# Designing a minibinder against ribosomal protein bL20

This site on large ribosomal subunit protein bL20 from Methylacidiphilum infernorum mixes aromatic and aliphatic side chains with charges of both signs. A binder has to cover the greasy surface while leaving those charges access to water or a partner.

Target sequence: MARATNAPQSRKRRKRLLRDARGFRGRRSKLFRYAKDALYKARYWSYRDRKNRKREFRALWIQRINAACRKRGMTYSRFMEALRKAGIGVNRKMLAELAVRSQEDFDQIFKLAKEGNLAS

Starting 92-residue minibinder: QNISDMDPNDPEYIESRRESKAIVAAAGIDPDSPNGQLYQRLLRAVRYFVRHGDFEATMRELDRIEELAREYGNFQAVALIIPIRYLARKMQ

The structures and binding effects described here are computed, and however plausible, none is measured. Each variant alters the binder and is compared with the parent sequence, the best design up to that point.

## Phe75Lys

What does a lysine do here in helix 4? Phe75Lys scores above the starting design and is carried forward. Phenylalanine only grazes the target's Leu112, whereas lysine rests against it and forms a salt bridge with target Glu115. A long chain with a charged tip probably suits this mixed patch.

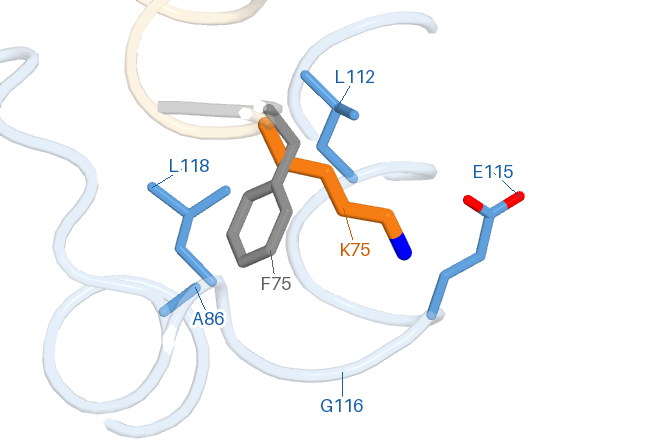
Phe75Lys near target Leu112 and Glu115, with the old side chain gray, the new one orange and target residues blue. These views use one predicted model apiece and draw its polar contacts as dashes; the discussion ignores those that don't recur across predictions.

## Glu19Ile/Ile82Trp

Does more hydrophobic surface help? Glu19Ile/Ile82Trp is inferior by the score and is dropped. In the parent sequence, Glu19 meets target Phe32, and Ile82 lies against target Asp105, Gln108 and Ile109. The variant cannot be placed reliably on the target. Tryptophan may be too bulky, but either edit could be responsible.

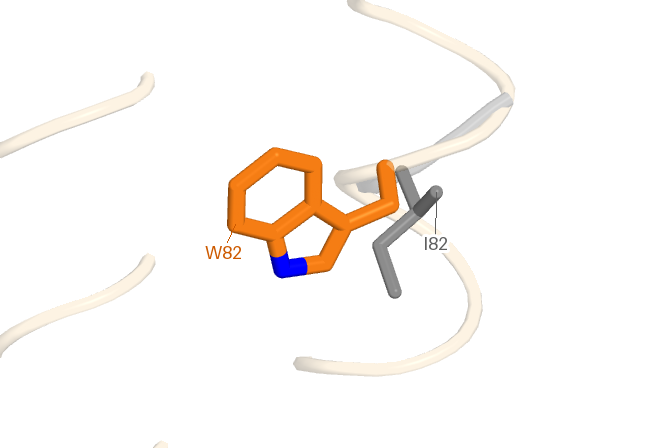
Ile82Trp, with the old binder laid onto the new pose.

## Ala27Ser/Pro83Val

What follows from adding a hydroxyl and replacing a proline? Ala27Ser/Pro83Val scores far above the parent sequence and replaces it. Both positions keep their target neighbours: Leu39 and Tyr40 for binder residue 27, and Tyr34, Val90 and Met94 for residue 83. Binder Gln76 gains a hydrogen bond to the backbone of target Gly89. Valine supplies the backbone NH that proline lacks and may steady helix 4, though neither edit is tested alone.

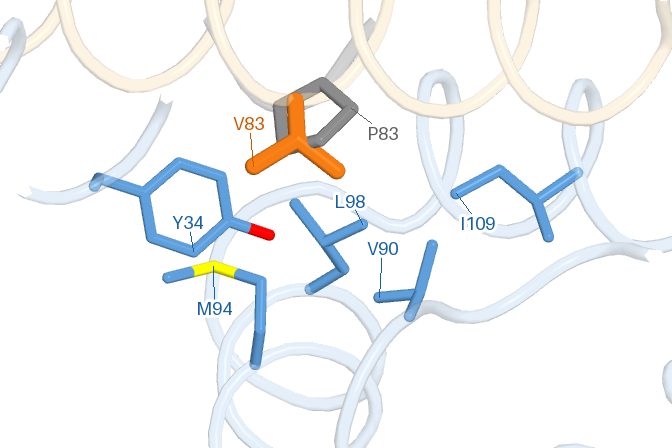
Pro83Val among target Tyr34, Val90 and Met94.

## Val78Ile/Leu80Arg

How do two larger side chains fare in helix 4? The predicted effect of Val78Ile/Leu80Arg is neutral, so the parent sequence stays. Binder residue 78 still touches target Leu112. Leu80 contacts target Tyr34 and Ala38, while arginine exchanges Tyr34 for Leu39 and hydrogen-bonds to the Ala38 backbone. Gains and losses may cancel.

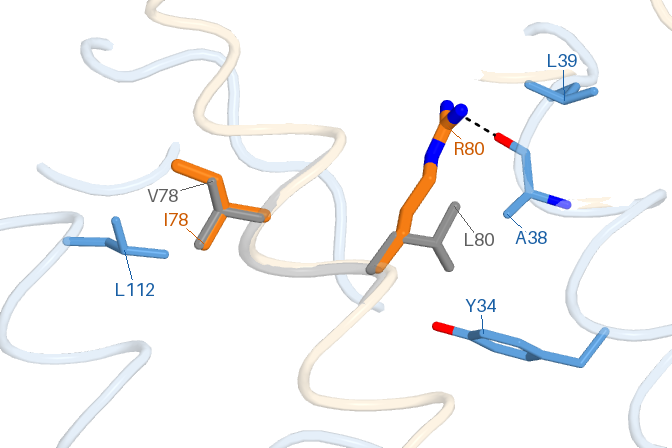
Val78Ile/Leu80Arg with target Tyr34, Ala38, Leu39 and Leu112.

## Arg18Ala/Arg47Gln/Val78Ile

What if Val78Ile accompanies the removal of two arginines? Arg18Ala/Arg47Gln/Val78Ile scores slightly below the parent sequence and is set aside. Binder residue 18 has no lasting target contact in either form, while residues 47 and 78 stay against target Phe32 and Leu112, respectively. The contacts do not explain the dip.

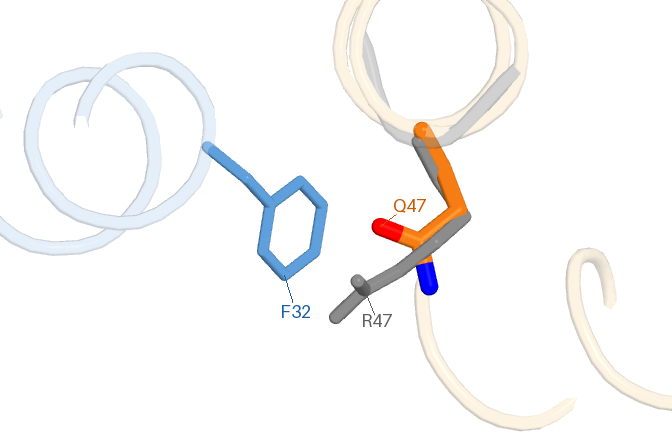
Arg47Gln beside target Phe32.

## Leu43Arg/Val50Glu/Ile82Val

What comes of two new charges in helix 2 and a smaller residue 82? Leu43Arg/Val50Glu/Ile82Val is superior by the score and becomes the parent sequence. Binder Arg43 gives up leucine's contact with target Phe32 but hydrogen-bonds to the backbone of target Ala35 and Lys36. Glu50 keeps valine's contacts and adds a hydrogen bond to target Ser29, while Val82 keeps isoleucine's neighbours. The new polar contacts may help together, but no single edit can be credited.

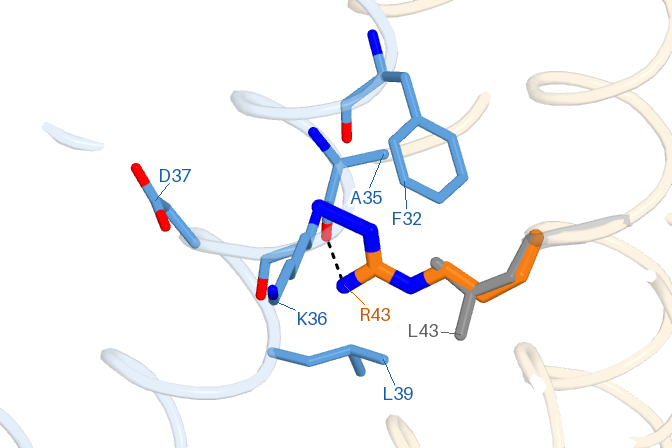
Leu43Arg with target Phe32, Ala35, Lys36 and Leu39.

## Val46Leu

Does an extra carbon matter here? Val46Leu scores about level with the parent sequence and is not kept. Both side chains lie against target Leu31 and Phe32, suggesting that this hydrophobic patch accepts either size.

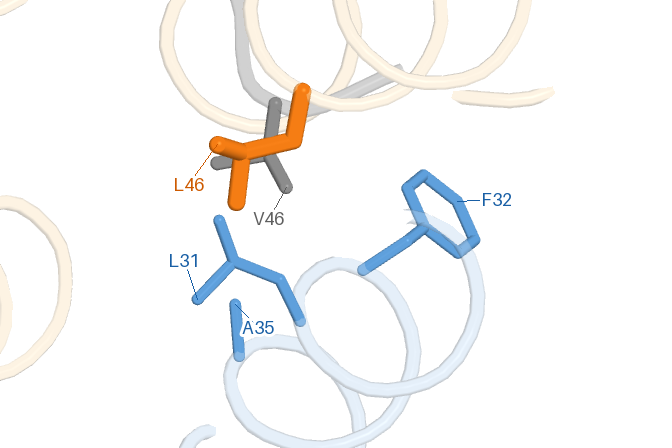
Val46Leu beside target Leu31, Phe32 and Ala35.

## Phe49Asp/Tyr86Lys

Can charges stand in for two aromatic rings? The predicted effect of Phe49Asp/Tyr86Lys is strongly negative, and the parent sequence remains. Binder Phe49 covers target Arg28 and Leu31. Tyr86 spans target Met94, Glu97, Leu98, Arg101 and Ser102, with a hydrogen bond to Glu97. No dependable arrangement emerges for the variant. Although opposite charges are nearby, they probably cannot make up for the packing of one or both rings.

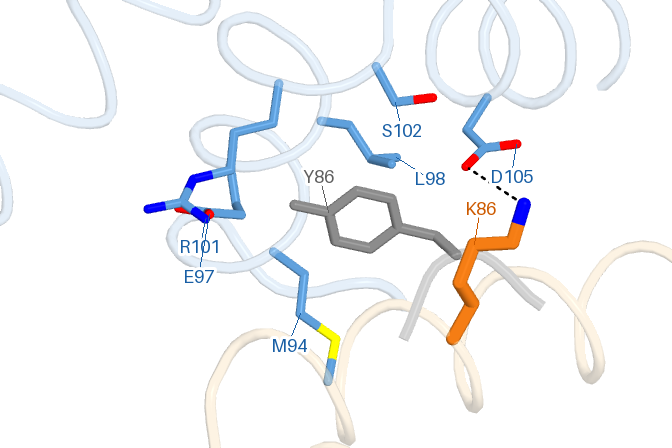
Tyr86Lys with target Met94, Glu97, Leu98 and Arg101.

## Ser27Glu

How does an acid fare here in helix 1? Ser27Glu leaves the score essentially unchanged and is not adopted. Serine touches target Leu39 and Tyr40, and its backbone hydrogen-bonds to target Arg43. Glutamate retains only Tyr40 of these and adds a salt bridge with target Lys41, apparently an even trade.

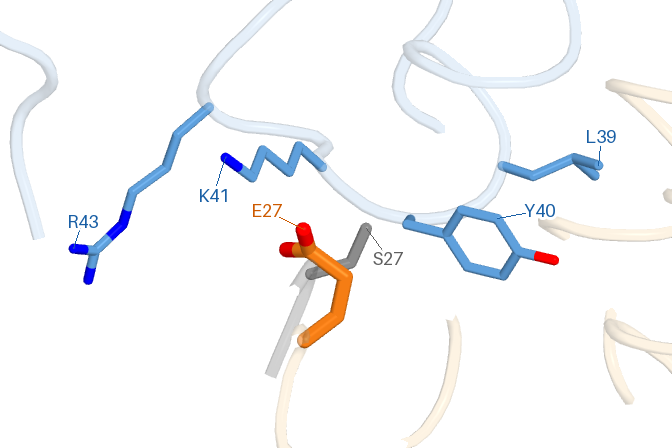
Ser27Glu with target Leu39, Tyr40, Lys41 and Arg43.

## Val82Ile

What happens when isoleucine returns? Val82Ile has a neutral predicted effect, so valine stays. Both meet target Asp105, Gln108 and Ile109, which suggests that the earlier shortening contributes little.

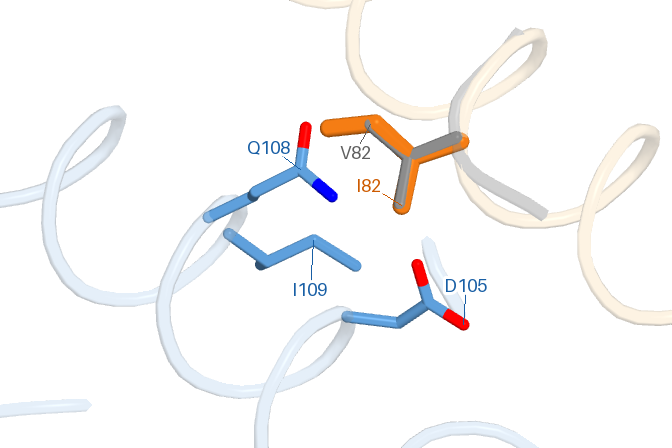
Val82Ile against target Asp105, Gln108 and Ile109.

## Arg51Gln/Val82His

What about a polar ring at 82 and an amide at 51? Arg51Gln/Val82His scores below the parent sequence and is discarded. Binder residue 51 loses its faint contact with target Arg28. Histidine hydrogen-bonds to target Asp105 but leaves target Ile109, and the binder shifts. Lost hydrophobic packing may outweigh the new bond, though the edits are not separated.

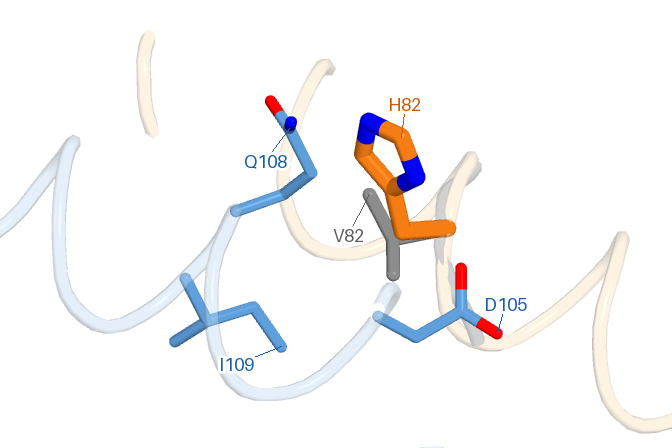
Val82His near target Asp105, Gln108 and Ile109.

## Phe49Tyr/Ala79Val/Ile84Leu

How do three conservative edits add up? Phe49Tyr/Ala79Val/Ile84Leu is inferior by the score and is not retained. Tyr49 preserves phenylalanine's contacts, Val79 adds target Val90 and Ile109, and Leu84 adds target Ala35. Elsewhere, binder Ile23, Ser27 and Arg43 lose interactions, but the same losses occur in a neutral variant, so the cause is unclear.

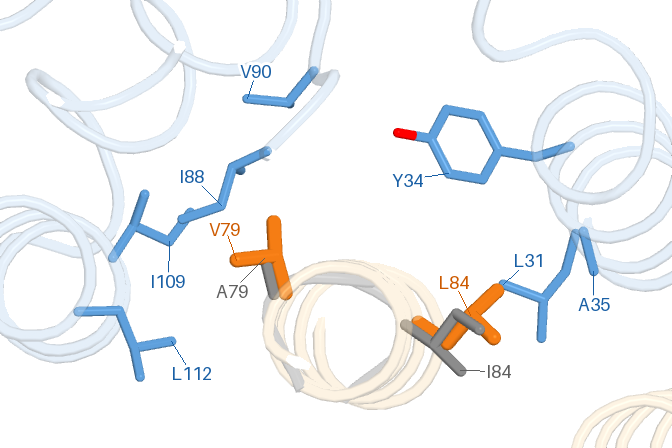
Ala79Val/Ile84Leu with target Leu31, Ala35, Ile88, Val90 and Ile109.

## Ser27Glu/Leu80Val

Does Glu27 behave differently with a shorter residue 80? Ser27Glu/Leu80Val roughly ties with the parent sequence, which stands. Glu27 touches only target Tyr40, without a salt bridge. Val80 keeps target Ala38 and swaps Tyr34 for Leu39, as arginine does, so this position seems tolerant.

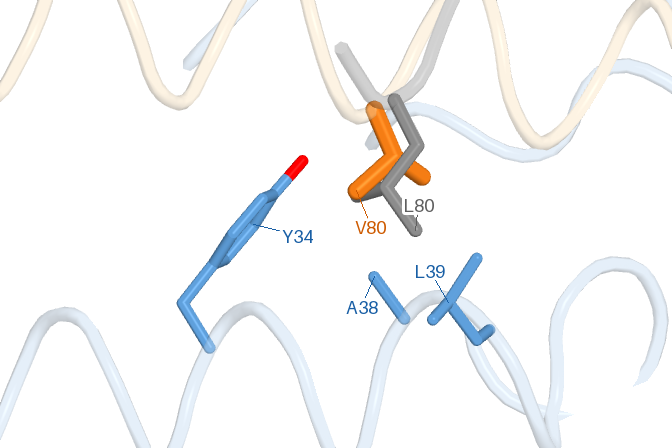
Leu80Val with target Tyr34, Ala38 and Leu39.

## Arg70His/Val78Trp

What do two rings near the target's C-terminus bring? The predicted effect of Arg70His/Val78Trp is negative, and neither is kept. Arg70 brushes target Leu112, whereas histidine meets target Ala119. Trp78 retains target Leu112 and reaches Asn117, Leu118 and Ala119, while binder helices 1 and 2 lose some contacts. Packing against a possibly mobile chain end may be worth little.

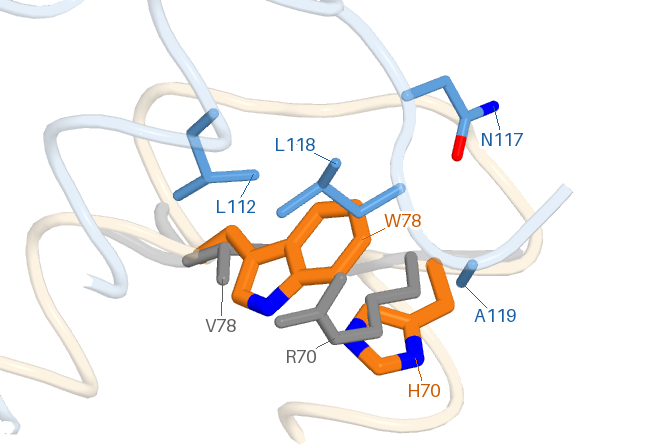
Arg70His/Val78Trp with target Leu112, Asn117, Leu118 and Ala119.

## Glu50Val

Does position 50 need its charge? Glu50Val scores about the same as the parent sequence, so glutamate remains. Valine loses the hydrogen bonds to target Arg28 and Ser29 but leans on Ser29 and Phe32. Hydrophobic contact may compensate for the polar bonds.

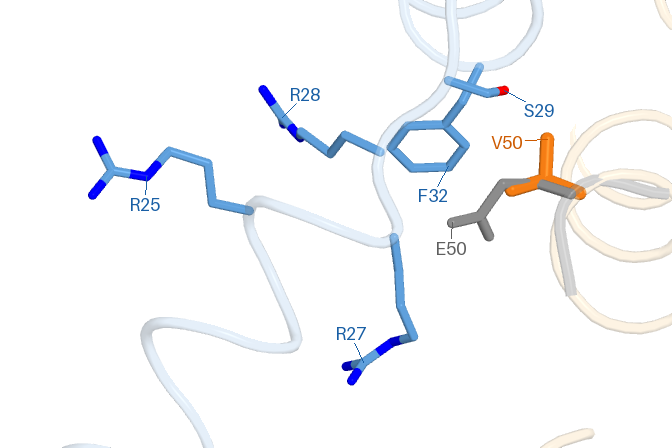
Glu50Val near target Arg28, Ser29 and Phe32.

## Glu19Arg/Arg43Leu/Gln76Asn

What if Leu43 returns alongside a charge reversal and a shorter amide? The predicted effect of Glu19Arg/Arg43Leu/Gln76Asn is neutral, leaving the parent sequence in place. Residue 19 still only skims target Phe32, Leu43 trades arginine's hydrogen bonds for contact with that ring, and Asn76 preserves the bond to the backbone of target Gly89. Binder Arg43 appears replaceable, at least in this combination.

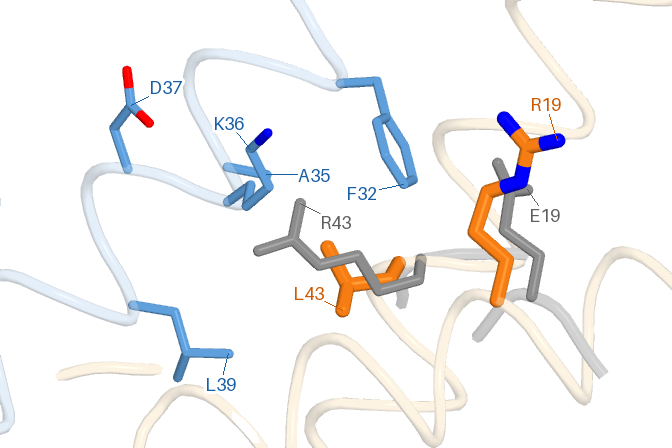
Glu19Arg/Arg43Leu with target Phe32, Ala35 and Lys36.

## The resulting design

Best sequence overall: QNISDMDPNDPEYIESRRESKAIVAASGIDPDSPNGQLYQRLRRAVRYFERHGDFEATMRELDRIEELAREYGNKQAVALIVVIRYLARKMQ

It carries Ala27Ser/Leu43Arg/Val50Glu/Phe75Lys/Ile82Val/Pro83Val, scores far above the start and has a confidently predicted interface.

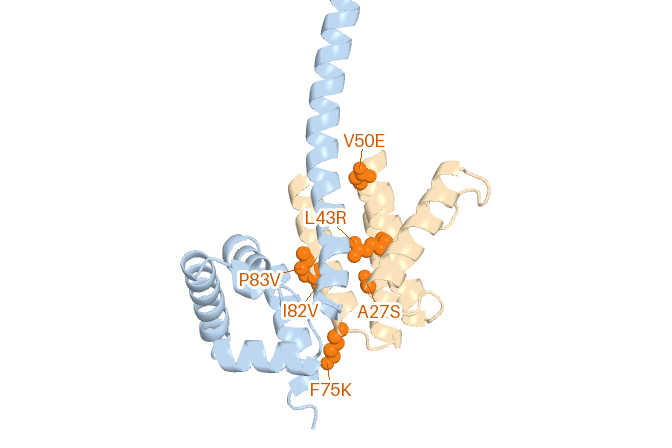
The whole final complex, with the target pale blue, the binder pale orange and side chains that differ from the start as orange spheres.

## What this target wants

The predictions favor a hydrophobic core from binder helices 2 and 4. Val46 and Phe49 cover the target's Leu31 region, while Val83, Tyr86 and Leu87 gather around target Met94. At the rim, binder Arg89 and Lys90 pair with target Asp105 and Glu97, although neither is varied.

They also favor lysine over phenylalanine at binder position 75, even though its salt bridge is absent from the final model, along with Ser27 and Val83 as a pair, and valine or isoleucine at 82. Positions 43, 50 and 80 appear to accept charged or aliphatic side chains.

Judging from combined edits, the predictions argue against replacing both rings at 49 and 86 with charges, and against bulky rings at 78 or 82. Additional contacts alone do not ensure stronger predicted binding.